# Editing a nanobody against Thioploca ingrica VgrG

An isoleucine in one of the target's strands offers its backbone to a binder loop, pairing with it much as a neighbouring β-strand would. That target is VgrG, the type VI secretion system tip protein of Thioploca ingrica (possibly just one domain of it), and the binder is a nanobody. All structures and outcomes here are unverified computed predictions, not measurements.

Target sequence: MNAPVFTQDNLLITVHSPLGENQLLFKNLQGEEQLSGLFHFQLELLSESRRIDFNDILGKPLTVQIQFAPEHTRYLHGIVTRFAQADTDSRFTTYYADIRPWLWQLTR

Starting nanobody: DVQLVESGGGLVQAGGSLRVSCAASGRNVSNSIMGWFRQAPGKEREFVAAINPFNGNTYYADSVKGRFTISRDSAKNTVYLQMNSLKPEDTAVYYCAAARSGSGNVRAFDYNVDYWGQGTQVTVSS

Structure prediction before any mutation:
Amino acid sequence: MNAPVFTQDNLLITVHSPLGENQLLFKNLQGEEQLSGLFHFQLELLSESRRIDFNDILGKPLTVQIQFAPEHTRYLHGIVTRFAQADTDSRFTTYYADIRPWLWQLTR
Amino acid sequence: DVQLVESGGGLVQAGGSLRVSCAASGRNVSNSIMGWFRQAPGKEREFVAAINPFNGNTYYADSVKGRFTISRDSAKNTVYLQMNSLKPEDTAVYYCAAARSGSGNVRAFDYNVDYWGQGTQVTVSS
């Protein structure tokens, strides 16, 4: 029922994953967050690697850092529930990752 | 309505140095990843360098690493490219570029550019 919009002025979004820095680069975010803090987001991510081992990312923590200003940052702490490889161009392979809150796992 | 104005281009001998500047204006430009591209005659525009306005992270094309330094003056919303050890193959029009909002990853800057400057010519004579 809620469709929060993350695209606003002054937003910089970075993804932090267990693969390490510069392995998954944020491109796009789509999804929703309820007032309770439950969320389901699909991330469009870029990587120079065509050979990401899905076991290194599925079921693992993934944090979305949303920076509004130098001293104002929001973090979304989630678990990767889906991970898919898509198109490759000359430099990057596109991946999609679905994330949900850690607490979502406890409700299963 | 972001405007980017480059300056500082010119003629320089091989081995020399030159600094180009980009003054940015417009709403919320202080939060933009900014960087430089260049285009030599008959070639495609290519990425040179980018800088993140919050953490100062930088990213460089392999062809300029160790020779070029990107920096930012947040008080003036100005980005600089210090070019040292210049070579004739560095001859190009240098374009300032900015992403308004979105990815905070400097490595993907070239996929996120929303605004371009008019360019400044840099010519390196042999």

Numbering runs sequentially along each chain, without an antibody scheme. The isoleucine is target I13, held by G102 and G104 of the nanobody's CDR3. CDR1 lies by target D9 and N10, and CDR2 covers target L12. Each mutant is made from, and compared with, the best design so far, which I'll call the reference.

## 1. N31Y and Y111D

In CDR1, N31 rests against target N10. In CDR3, Y111 contacts target L46, D89 and F92 and hydrogen-bonds to D89. Benchmarked against the reference, this double mutant ranks lower for predicted binding.

The model cannot place it reliably, so there are no new contacts to read. Tyrosine may crowd the N10 loop, or aspartate may repel D89, but the edits can't be separated. Neither is kept.

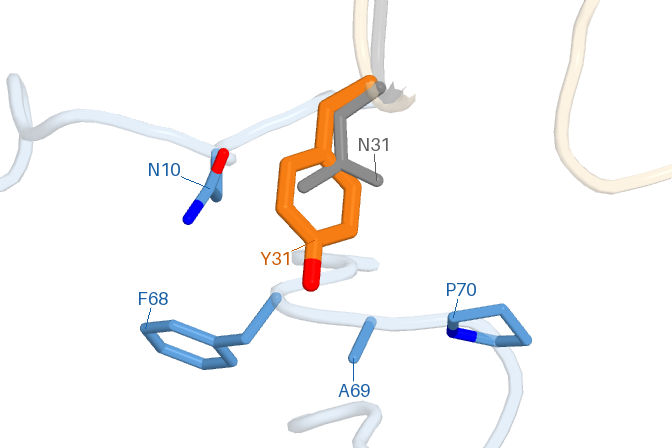
N31Y laid onto the earlier design's pose near target N10, F68, A69 and P70, with the old side chain gray, the new one orange and target residues blue. These views use one predicted model apiece and draw its polar contacts as dashes; some don't hold up in repeat predictions, and the text doesn't count them.

## 2. S103I

S103, between the CDR3 glycines, touches target F26 and hydrogen-bonds to its backbone. What happens to predicted binding with S103I is that it goes up sharply.

I103 lies against target K27 instead, while binder N105 trades its bond to the F26 backbone for one to target N22. Lysine has a long hydrocarbon stem, which probably makes a good surface for isoleucine, and β-branching may also favour an extended backbone here. This becomes the reference.

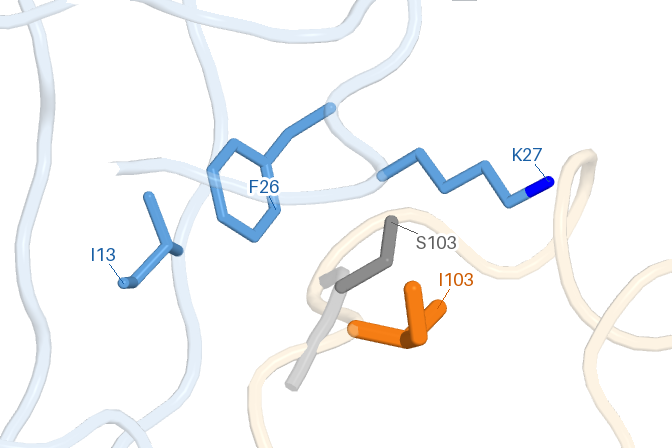
S103I with target I13, F26 and K27.

## 3. Y59D and R100H

Y59 in CDR2 only grazes target R91, while R100 in CDR3 hydrogen-bonds to target N28 and the K27 backbone. Under these edits, interaction with the target is predicted to be strongly disfavoured.

No dependable pose emerges. Histidine may be too short to replace arginine's bonds, but Y59D could equally contribute. Both are dropped.

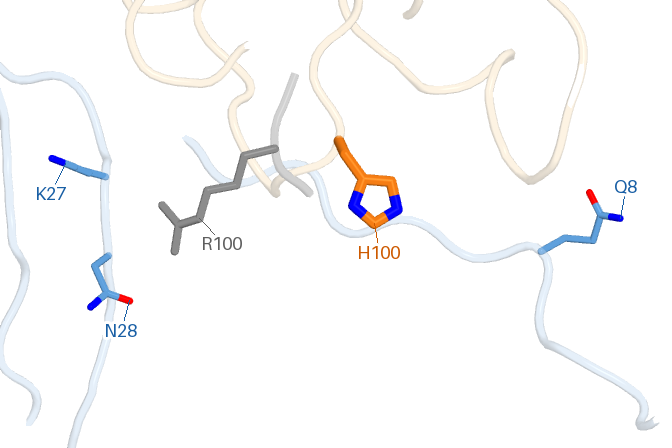
R100H with target Q8, K27 and N28.

## 4. I103Q

I103 sits against target K27. Against the target, the I103Q mutant performs far worse than the reference in the model.

Glutamine bonds to the target F26 backbone, as serine did, and gives up the K27 contact. Both polar residues trail isoleucine, suggesting that nonpolar contact is worth more here than that hydrogen bond. I103 stays.

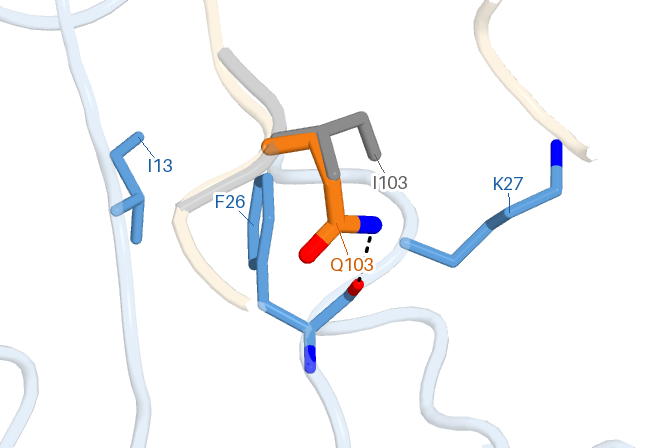
I103Q with target I13, F26 and K27.

## 5. S101G and I103Q

S101 in CDR3 hydrogen-bonds to the backbone of target Q8 and N10, and I103 contacts target K27. With both edits, the modelled complex seems more loosely bound.

G101 merely brushes target Q8, D9 and L11, Q103 again bonds to the F26 backbone, and binder N28 and N31 lose their packing against N10. I103Q is enough to account for a loss. The drop is milder than with that edit alone, so S101G can't be singled out as harmful. Neither is kept.

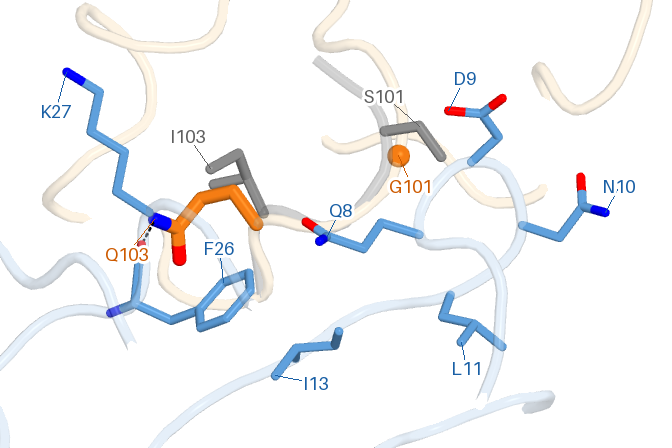
S101G and I103Q with target Q8 to L11, I13, F26 and K27.

## 6. A108L

A108 in CDR3 touches target L25. For the A108L mutant, we'd expect binding to be much weaker than the reference's.

Leucine keeps L25 and also reaches target L46 and F92. That looks like a good hydrophobic match, so the contacts don't explain the loss. Perhaps the extra bulk strains the loop. Alanine stays.

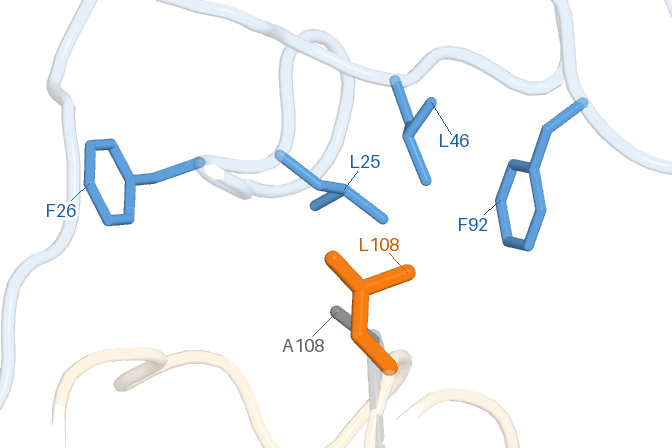
A108L with target L25, F26, L46 and F92.

## 7. F54L

F54 in CDR2 covers target L12, Q67, F68, A69 and P70. Benchmarked against the reference, F54L ranks about equally for predicted binding.

Leucine keeps all of these except F68. Binder N31 gains a bond to the target N10 backbone, while binder N28 lets go of N10 and Y111 of target L46. The patch apparently accepts a hydrophobic side chain with or without a ring. The reference is unchanged.

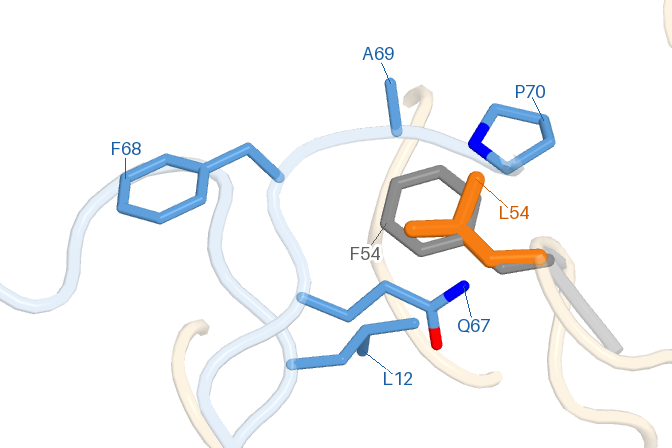
F54L with target L12 and Q67 to P70.

## 8. N28V

The binder's N28, in CDR1, touches and hydrogen-bonds to target N10. What happens to predicted binding with N28V is that it stays roughly put.

Valine settles against target D9, and binder Y111 loses contact with target L46. The N28 hydrogen bond seems dispensable, perhaps because water can replace it. The edit isn't carried forward.

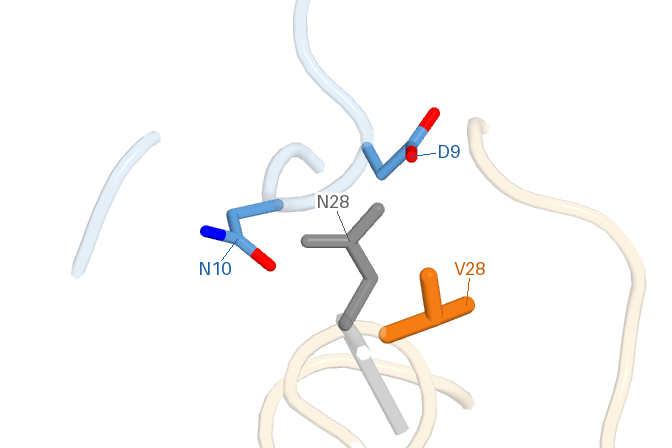
N28V with target D9 and N10.

## 9. S32R and F54L

S32 in CDR1 has no lasting contact with the target, and F54 covers target L12 and Q67 to P70. Under this pair of edits, interaction with the target is predicted to be favoured.

R32 makes no consistent contact either, and L54 again loses only F68. Binder N31, however, now hydrogen-bonds to target N10, its backbone and the F68 backbone, while binder N28 loses its N10 bond. Since F54L alone is neutral, S32R probably makes the difference, by itself or together with leucine, perhaps by repositioning N31. Both edits enter the reference.

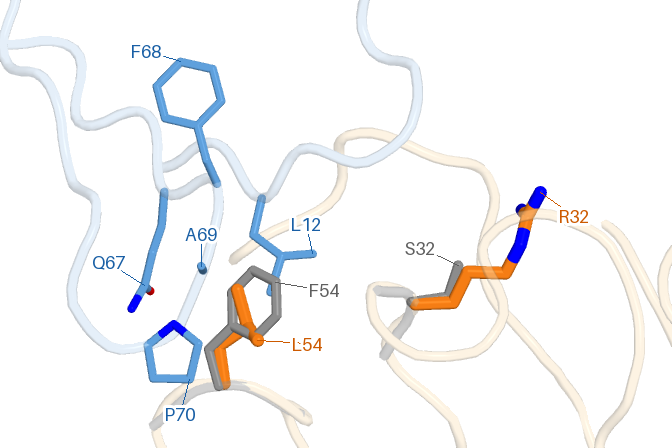
S32R and F54L, with target L12 and Q67 to P70.

## 10. R107N

R107 in CDR3 lies along target N22 and L25. Against the target, R107N is predicted to perform worse than the reference.

N107 hydrogen-bonds to N22, keeps L25 and bonds through its backbone to target R91. Binder N105 loses N22, turning to target T14 and the F26 backbone. The shorter side chain may displace its neighbour from N22 while covering less surface than arginine. R107 stays.

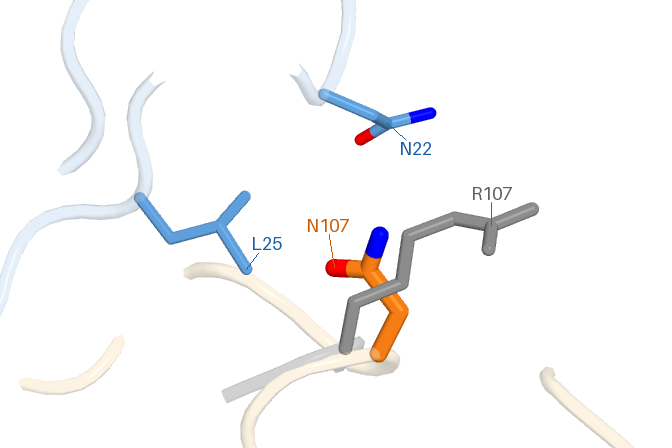
R107N with target N22 and L25.

## 11. G104N

G104 in CDR3 forms a main-chain hydrogen bond with target I13. With G104N, the modelled complex seems far more loosely bound.

The mutant has no trustworthy pose. Glycine probably permits a close approach, or a backbone shape, that a side chain would disrupt. It stays.

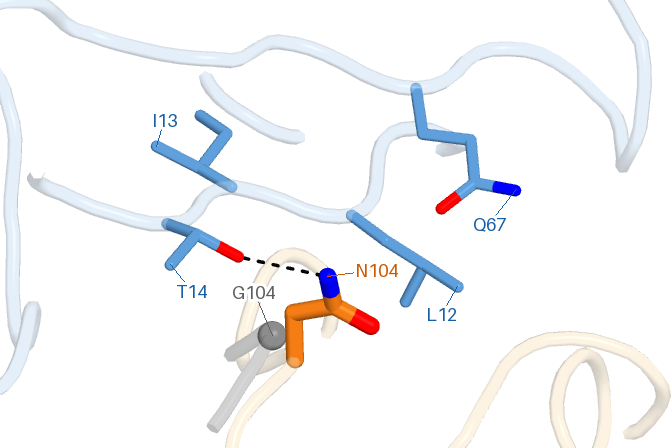
G104N with target L12, I13, T14 and Q67.

## 12. N52I

N52 in CDR2 only skims target L12. For N52I, we'd expect binding to be much weaker than the reference's.

Isoleucine makes no better contact with L12. Binder N31 loses its bonds to target N10 and picks up the L11 backbone, and binder N28 loses its N10 contact. N52 may support the local loop arrangement in a way a bulkier nonpolar residue cannot. The edit is dropped.

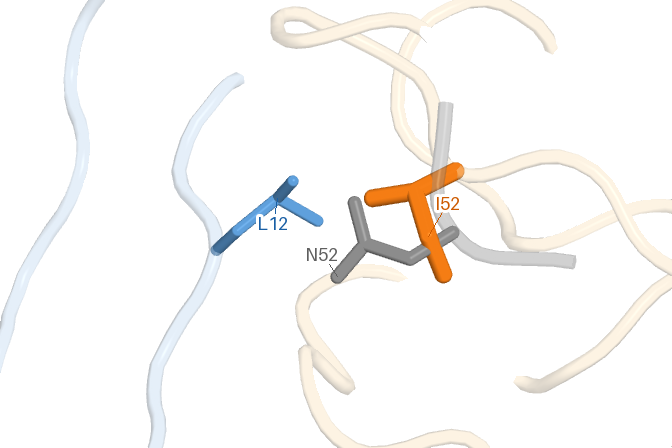
N52I with target L12.

## 13. Y111G

In the current reference, Y111 hydrogen-bonds to target D89 and lies against D89, R91 and F92. Benchmarked against that design, Y111G ranks higher for predicted binding.

Glycine has no stable target contact. Elsewhere, binder R100 now lies against target K27 and S101 gains a bond to the target Q8 backbone, although N31 loses its bond to the N10 side chain. Removing the ring may let CDR3 settle better. The earlier Y111D came paired with N31Y, so it doesn't show that tyrosine is needed. Y111G joins the reference.

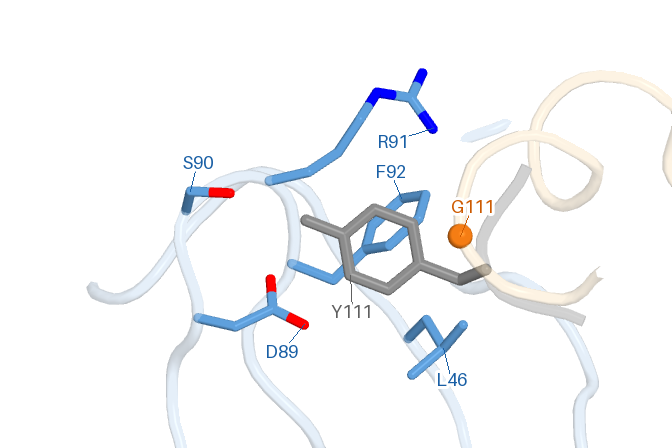
Y111G with target L46, D89, S90, R91 and F92.

## 14. N55S

N55 in CDR2 makes glancing contact with target Q67. What happens to predicted binding with N55S is that it stays about the same.

Serine's contact is just as marginal, suggesting that either small polar residue will do at this edge. The reference keeps N55.

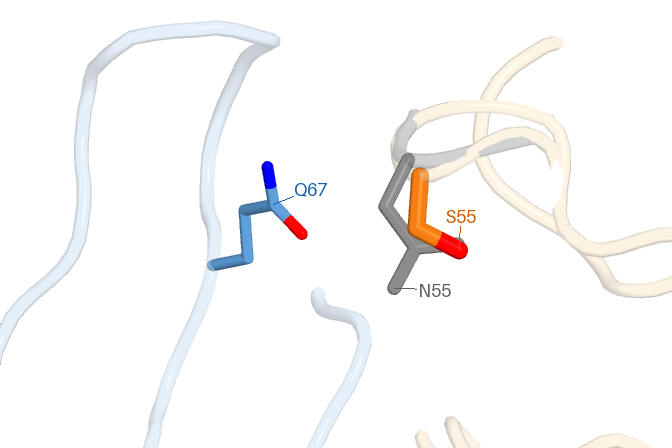
N55S with target Q67.

## 15. N112L

N112 in CDR3 lightly brushes target K27, L46 and F92. Under N112L, interaction with the target is predicted to be strongly disfavoured.

Leucine presses against K27 and L46, and binder R27 gains a salt bridge to target D9. But R100's packing on K27 and S101's bond to the Q8 backbone, both gained with Y111G, disappear. Leucine may compete with R100 for space and shift the loop. N112 stays.

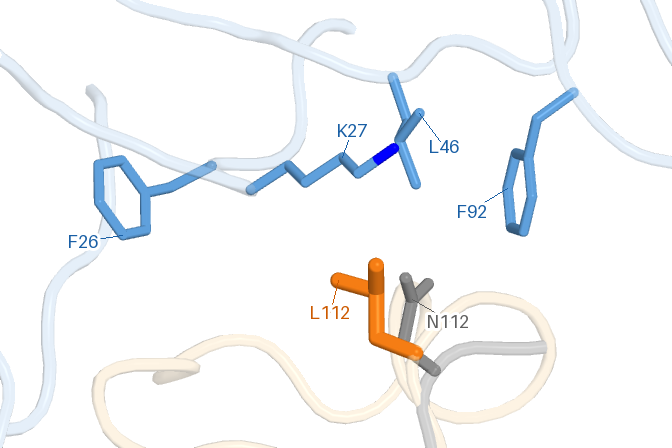
N112L with target F26, K27, L46 and F92.

## 16. N52F

N52 sits at the fringe of target L12. Against the target, N52F performs far worse than the reference in the model.

No reliable pose is found. As with isoleucine, a larger hydrophobic residue seems not to suit this position despite the nearby leucine. The edit is dropped.

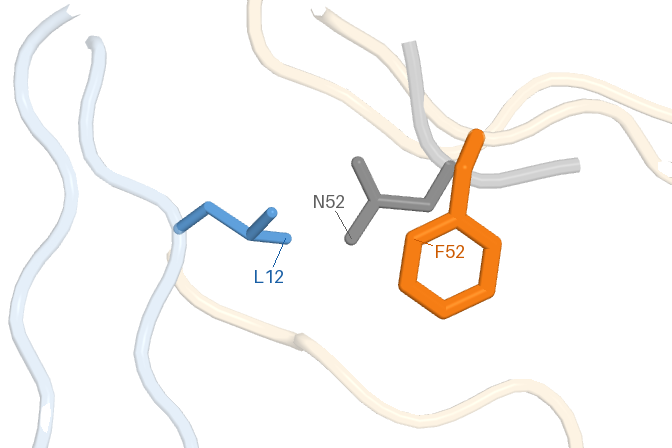
N52F with target L12.

## What this target wants

The best design is mutant 13, carrying S32R, F54L, S103I and Y111G. Its interface is confidently modelled, and its predicted binding is far better than the starting nanobody's.

Final nanobody: DVQLVESGGGLVQAGGSLRVSCAASGRNVSNRIMGWFRQAPGKEREFVAAINPLNGNTYYADSVKGRFTISRDSAKNTVYLQMNSLKPEDTAVYYCAAARSGIGNVRAFDGNVDYWGQGTQVTVSS

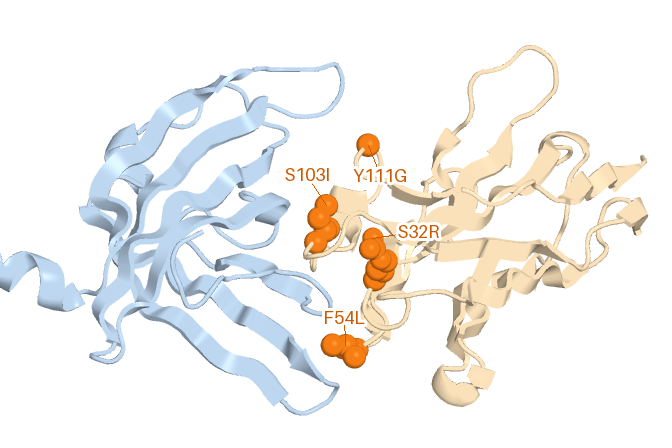
The final complex, with the target pale blue, the binder pale orange and side chains that differ from the start as orange spheres.

The predictions favour a CDR3 that pairs its backbone with target L11 and I13 through G102 and G104. Between those glycines, they prefer isoleucine against target K27 to polar serine or glutamine. Binder R100 and S101 hold target K27 and Q8, while N105, a long R107 and a small A108 cover target N22 and L25, and D110 meets target R91.

In CDR2, P53 and a hydrophobic residue at 54, leucine or phenylalanine, cover target L12, with 54 extending to Q67, A69 and P70. In CDR1, polar N31 bonds to the backbone of target N10 and F68, possibly helped indirectly by R32. Binder positions 28 and 55 tolerate the edits tried.

The predictions argue against a side chain at binder position 104 and against larger hydrophobic residues at 52, 108 or 112. Around target L46 and F92 in particular, they favour restraint: reaching in with leucine lowers predicted binding, while trimming binder Y111 to glycine raises it.